User: What surface of this streptococcal DUF1801 domain-containing protein does my minibinder cover?

Target: MAENKFAPTGQAVEEVFQSIKSVKKQADADLLLELYTSISQENPLVWYPGIIGFGETEYRLDSGRTGLTPRLAFAPRQTTFCLYFDPSFLEEQVSLLNSLGKYKTGKGCVYINKLADIDLDVLQELLKQSL

Starting binder: MSEKEREELREKLRKEILRQMRIFARSYKEAGDKLQYEAAKFFIEKIENNEPLTDFEIAVLYAQAKENNESLFDVVDEYFKLQ

Backbone model:
């Protein structure tokens, strides 16, 4: 078994999306899938745990632990969509984030409740610049 | 804040993260949510042993905390900002 917990699983994207009960949230998820696919030019893969990832890049920790992470990723969650970014990149994007709309952040992620809360052109620019 | 005070706060936050995550791991196990249970166990092990996490792994932990409650999210956020 691979030692990397957070890696592609072989699950279908549809399996992740089956947990979405809201028609509006399903439509948002479909739009995000289409947007991320178009921008990344990668086929979506499901990464553990239930994260839709696009592309991959290598990491190496000071401990010597190595593995892969997705280049772009999002996850539909119970109350939000989690949009994953490199934390250093996010710290540099004050102007775009100020224009994004209604969101919250943690380290390496932007949380939105729904796409209607944000400007999709700004999100597209964020995604393009994060690649 | 002195370096000693910073380290004492960091340790307090670490212990609180572990306390809350052990509760949620138990809840995931009882609910049969195998994926979230295994993720919680991974994080508990790494945090308990002060092992490094990748940026992506930290972001997954933040997301897991956010879905559980604001208290855990805030403690996780404060903990990693002290790093």
């Amino acid at each position: 078994m691979a030692e990397n917990k957070f890696a592609p699983t072989g699950q279908a994207v549809e399996e992740v999306f089956q947990s979405i009960k809201s028609v509006k949230k399903q439509a948002d998820a479909d739009l995000l899938l289409e947007l991320y696919t178009s921008i990344s030019q990668e086929n979506p893969l499901v990464w553990y745990p239930g994260i839709i990832g696009f592309g991959e890049t290598e990491y190496r920790l000071d401990s010597g632990r190595t593995g892969l992470t997705p280049r772009l990723a999002f996850a539909p969650r119970q109350t939000t969509f989690c949009l994953y970014f490199d934390p250093s990149f996010l710290e540099e994007q004050v102007s775009l984030l100020n224009s994004l709309g209604k969101y919250k952040t943690g380290k390496g992620c932007v949380y939105i409740n729904k796409l209607a809360d944000i400007d999709l052109d700004v999100l597209q620019e964020l995604l393009k610049q994060s690649l | 804040m002195s370096e000693k005070e910073r380290e004492e706060l960091r340790e307090k936050l670490r212990k609180e993260i572990l306390r809350q995550m052990r509760i949620f791991a138990r809840s995931y196990k009882e609910a049969g949510d195998k994926l979230q249970y295994e993720a919680a166990k991974f994080f508990i092990e790494k945090i308990e042993n002060n092992e490094p996490l990748t940026d992506f792994e930290i972001a997954v932990l933040y997301a897991q905390a956010k879905e559980n409650n604001e208290s855990l999210f805030d403690v996780v956020d404060e903990y990693f900002k002290l790093q």

Reply: Mainly through helices 2 and 3, it covers a hydrophobic patch around target Phe6, Pro49, Ile51 and Tyr84, bordered by Arg65, Lys107 and Tyr111. All structures and binding effects described here come from computational prediction, not laboratory measurement.

User: What does swapping binder valine 60 to isoleucine do?

Reply: It is predicted to stabilize the complex, and this candidate becomes the working design. The longer side chain on helix 3 still meets target Phe6 and Pro49 and now reaches Ile51, probably filling the patch better.

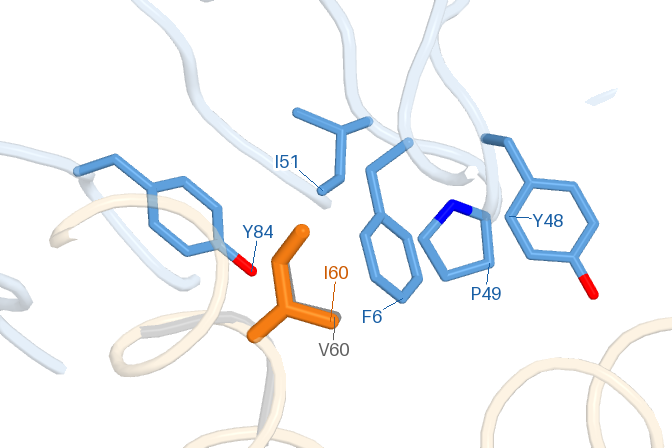
Valine 60 (gray) to isoleucine (orange), with target residues including Phe6, Pro49 and Ile51 in blue. Dashes in these pictures mark polar contacts in a single prediction; the discussion ignores those that don't recur across predictions.

User: And proline 52 to threonine, phenylalanine 56 to tyrosine and tyrosine 62 to serine?

Reply: This candidate comes out far behind the working design in the prediction. Loop position 52 loses target Leu61, Ser63 and a backbone hydrogen bond to Arg65. On helix 3, Tyr56 trades target Tyr84 for Phe6, while Ser62 gives up target Gly106 and Lys107.

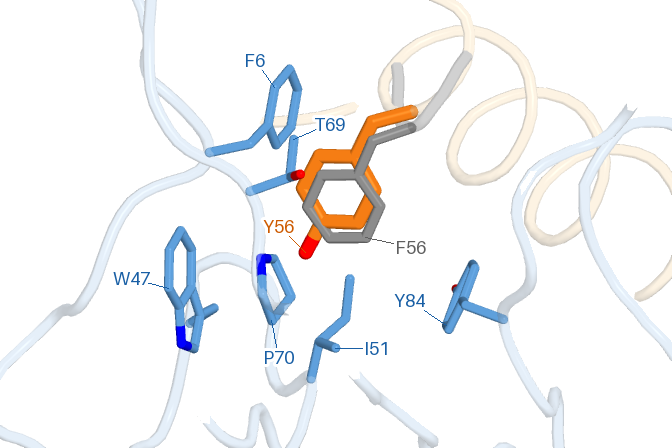
Phenylalanine 56 to tyrosine, with target Phe6, Ile51 and Tyr84.

User: What about glutamate 38 to serine, tyrosine 62 to valine and phenylalanine 80 to methionine?

Reply: The modelled interaction gets much weaker. On helix 2, Ser38 replaces a salt bridge to target Lys5 with hydrogen bonds to Lys5 and Tyr48. Val62 only grazes the target, and helix 4's Met80 makes no lasting contact.

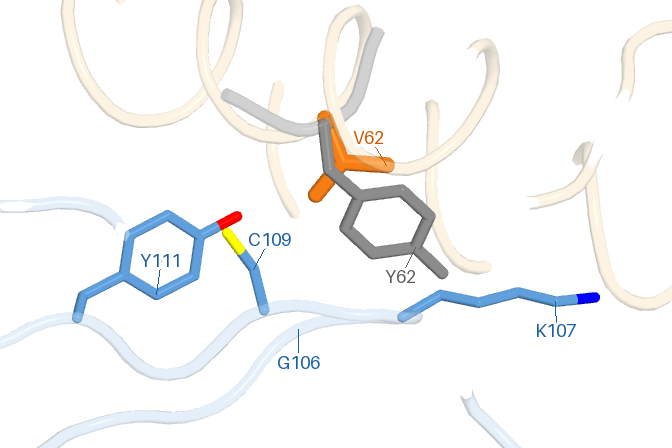
Tyrosine 62 to valine, with target Gly106, Lys107 and Tyr111.

User: Phenylalanine 42 to tryptophan, alanine 59 to glycine and tyrosine 62 to aspartate?

Reply: Together they are predicted to be advantageous, and all join the working design. Trp42 on helix 2 adds target Arg65 to Lys5 and Phe6, while Gly59 on helix 3 loosens against target Tyr84. Binder Asp62 hydrogen-bonds to target Lys107's backbone, and its charge may suit that lysine. No swap can be credited alone.

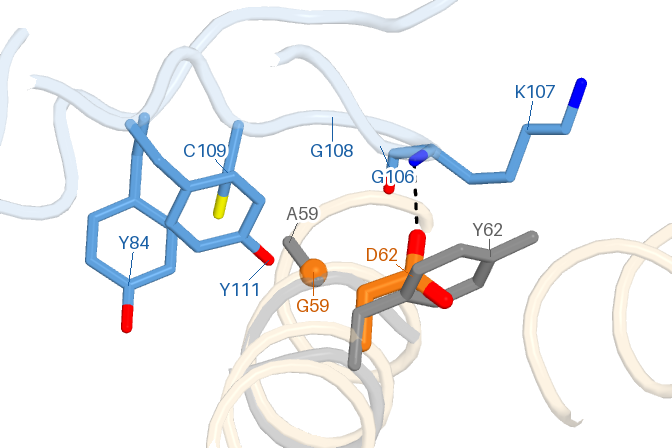
Tyrosine 62 to aspartate and alanine 59 to glycine, with target Tyr84, Lys107 and Tyr111.

User: How does phenylalanine 43 to serine fare?

Reply: It is expected to hurt badly. The helix 2 ring rests against target Phe6, and small, polar serine apparently cannot replace that packing.

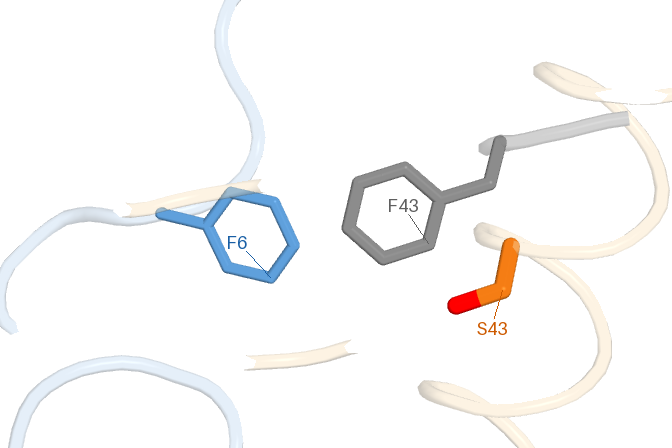
Phenylalanine 43 to serine, with target Phe6.

User: And returning isoleucine 60 to valine?

Reply: That is predicted to destabilize the complex greatly. The shorter side chain loses target Ile51, supporting the idea that isoleucine's extra carbon fills useful space.

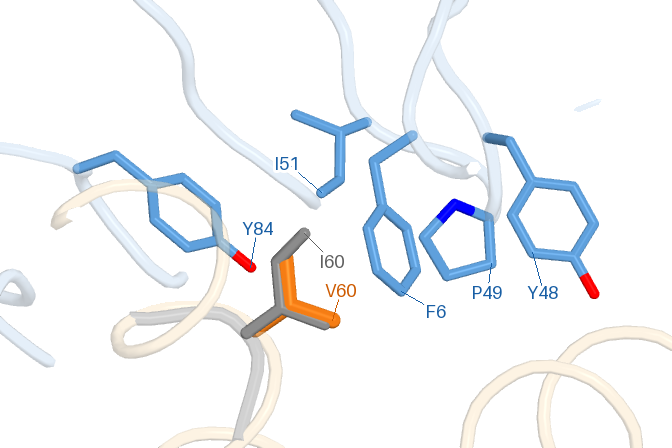
Isoleucine 60 to valine, with target Phe6, Pro49 and Ile51.

User: Leucine 35 to lysine, phenylalanine 43 to isoleucine and glutamate 70 to glutamine?

Reply: The prediction puts this candidate far behind. Leu35 on helix 2 normally covers target Tyr48 and Pro49, Phe43 meets target Phe6, and helix 4's Glu70 skims target Lys104. The candidate cannot be placed reliably, so its contacts offer no explanation.

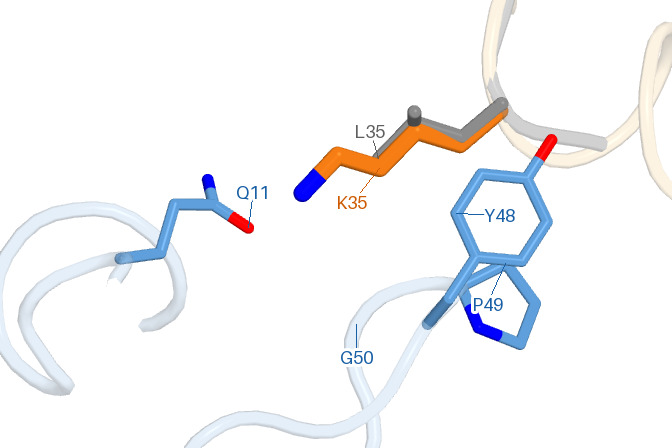
Leucine 35 to lysine, overlaid on the working design's pose, with target Tyr48 and Pro49.

User: What about isoleucine 60 to methionine?

Reply: The modelled interaction gets weaker. Methionine keeps target Phe6, Pro49 and Ile51 and adds Tyr84, so its own contacts do not explain this. Its flexibility, or accompanying contact changes along helix 2, may be the cost.

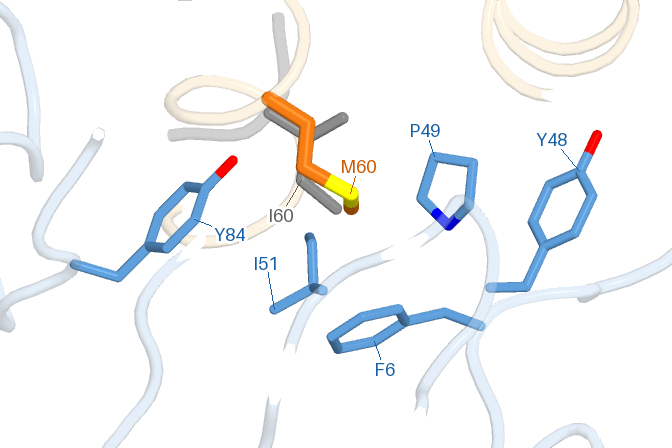
Isoleucine 60 to methionine, with target Phe6, Ile51 and Tyr84.

User: Phenylalanine 43 to tyrosine with glutamate 57 to lysine?

Reply: The pair is predicted to be very damaging. Tyr43 loses target Phe6, helix 3's position 57 loses its salt bridge to target Arg65, and the binder shifts. Repulsion between lysine and arginine could contribute.

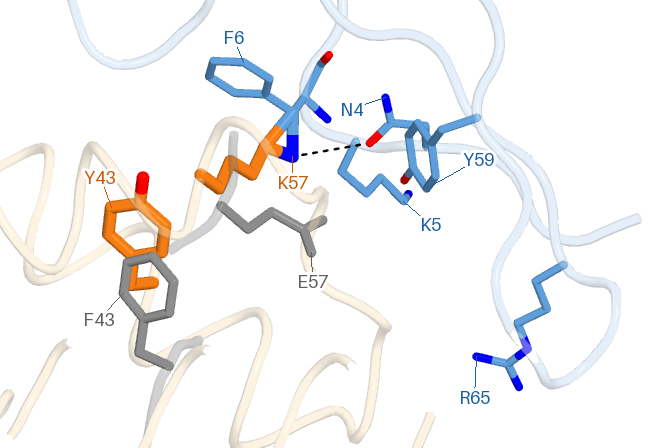
Glutamate 57 to lysine and phenylalanine 43 to tyrosine, with target Phe6 and Arg65.

User: Glutamate 45 to methionine, isoleucine 60 to phenylalanine and phenylalanine 73 to isoleucine?

Reply: These are expected to hurt greatly. Position 45 on helix 2 has no stable contact either way. Phe60 gains target Tyr84 but loses Phe6, perhaps fitting poorly, and helix 4's position 73 lets go of target Gly106 and Tyr111.

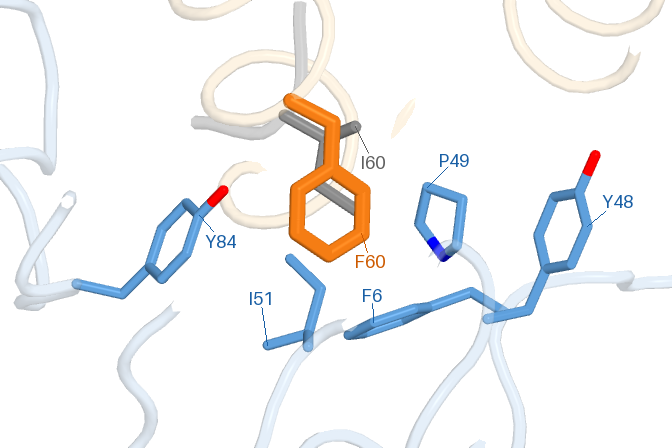
Isoleucine 60 to phenylalanine, with target Phe6, Ile51 and Tyr84.

User: And glutamine 36 to tyrosine with alanine 39 to methionine?

Reply: They come out far behind in the prediction. On helix 2, Tyr36 leaves target Pro49, while Met39 moves from target Phe6 to Pro49. There may be too little room for the combined bulk.

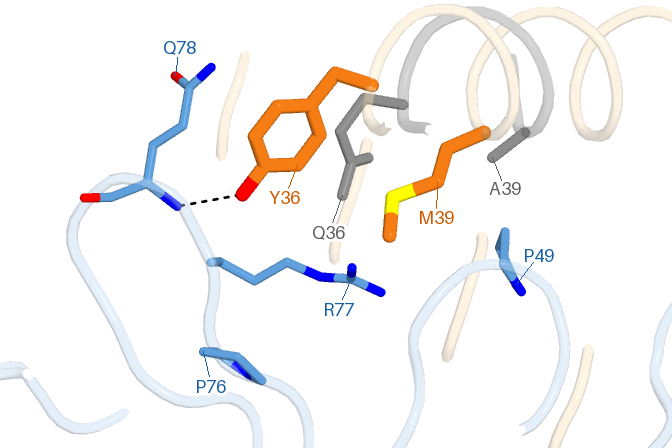
Alanine 39 to methionine and glutamine 36 to tyrosine, with target Pro49 and Arg77 and the earlier binder overlaid on the new pose.

User: Leucine 35 to alanine, glutamate 57 to aspartate and isoleucine 58 to leucine?

Reply: They are predicted to destabilize the complex severely. The original residues contact target Tyr48, Arg65 and Lys107, respectively. Shortening the first two might cost those contacts, but the new pose is too uncertain to tell.

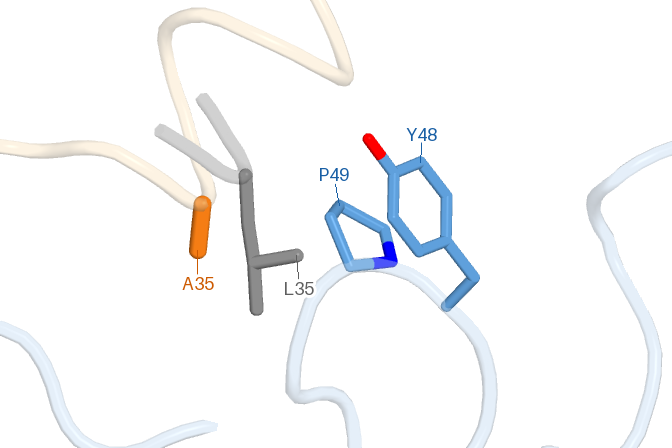
Leucine 35 to alanine, with target Tyr48 and Pro49.

User: Proline 52 to glutamate with lysine 66 to histidine?

Reply: The modelled interaction gets stronger, and both enter the working design. Glu52 retains target Leu61 and Arg65 and adds hydrogen bonds to the backbone of target Asp62 and Ser63, which may outweigh the nearby like charge. His66 on helix 3 lies against target Tyr111, as lysine does. Either swap could be responsible.

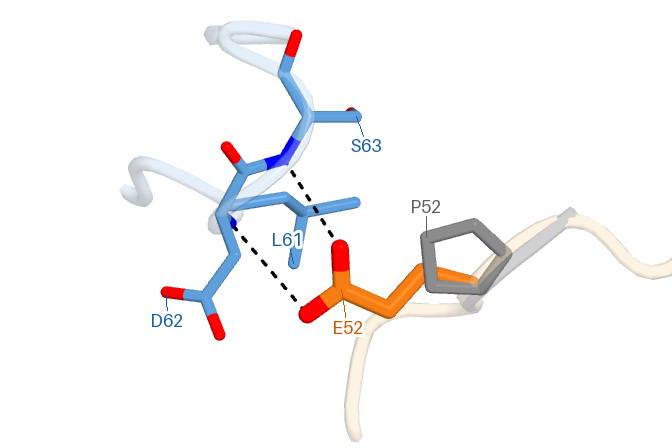
Proline 52 to glutamate, with target Leu61, Asp62 and Ser63.

User: Glutamine 36 to leucine with isoleucine 60 to tyrosine?

Reply: This is predicted to be highly damaging. Leu36 loses target Pro49 and Arg77, and Tyr60 loses target Ile51 and Tyr84, possibly because its polar-tipped ring fits poorly.

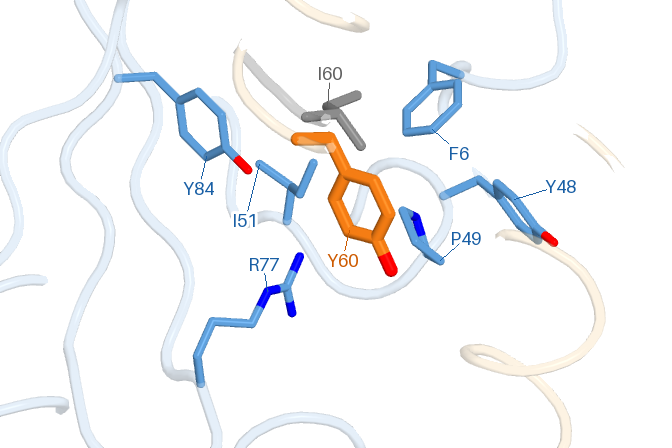
Isoleucine 60 to tyrosine, with target Pro49, Ile51 and Tyr84.

User: Glutamine 36 to isoleucine with phenylalanine 56 to methionine?

Reply: The modelled interaction weakens sharply. Position 36 again disengages, and Met56 keeps target Phe6, Ile51 and Tyr84 but misses Thr69 and Pro70. A broad ring probably covers this surface better.

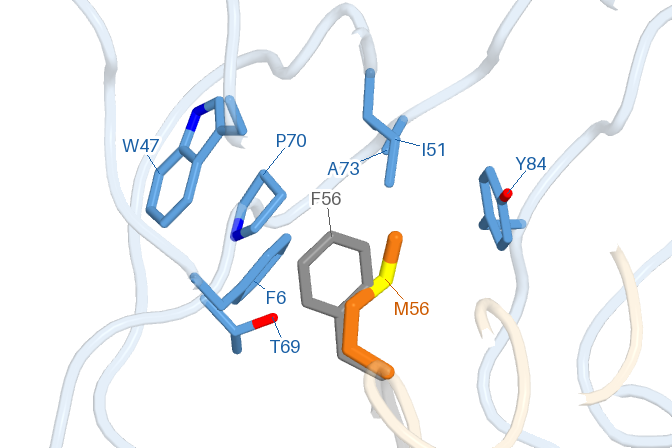
Phenylalanine 56 to methionine, with target Ile51, Thr69 and Pro70.

User: Lysine 34 to glutamate, aspartate 55 to asparagine and serine 71 to glutamate?

Reply: This candidate is expected to hurt. Asn55 on helix 3 keeps target Pro87 and removes a like charge near target Asp86, while positions 34 and 71 still make little or no contact. That leaves the result unexplained, though packing lost elsewhere, on target Pro49, Arg77 and Lys107, may matter.

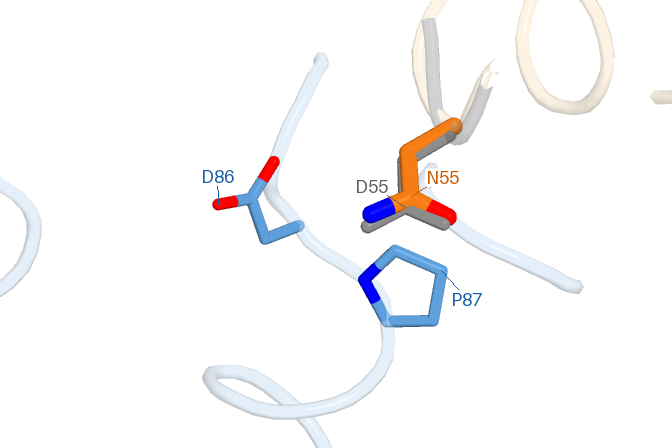
Aspartate 55 to asparagine, with target Asp86 and Pro87.

User: Which design leads overall?

Reply: The working design with Trp42, Glu52, Gly59, Ile60, Asp62 and His66 comes out far ahead of the start in the prediction, with a confidently modelled interface.

Its sequence: MSEKEREELREKLRKEILRQMRIFARSYKEAGDKLQYEAAKWFIEKIENNEELTDFEIGILDAQAHENNESLFDVVDEYFKLQ

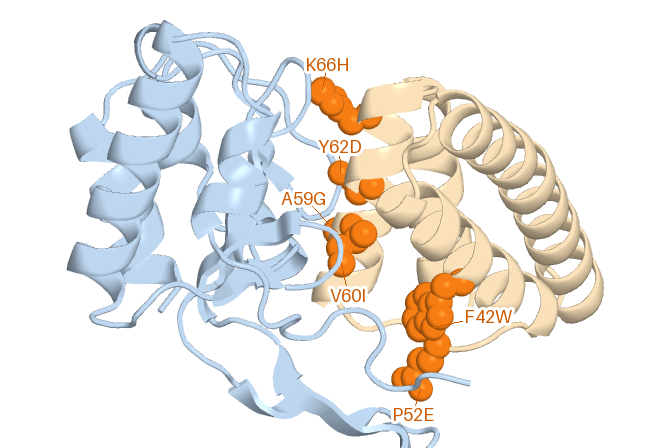
The whole complex, with the target pale blue, the binder pale orange and side chains changed from the start as orange spheres.

User: What does this target want from a binder?

Reply: The predictions favor closely fitted hydrophobic side chains over target Phe6, Pro49 and Ile51. Single swaps support Phe43 over serine and Ile60 over valine or methionine. Grouped swaps suggest, less firmly, keeping aromatic Trp42 and Phe56, along with Leu35, Gln36 and small Ala39.

Around that core, they favor acidic binder residues: Glu57 pairing with target Arg65, and Glu52 and Asp62 hydrogen-bonding to the target backbone. They caution against rings at 60, bulk at 39 and positive charge at 57, although each appears only alongside other swaps.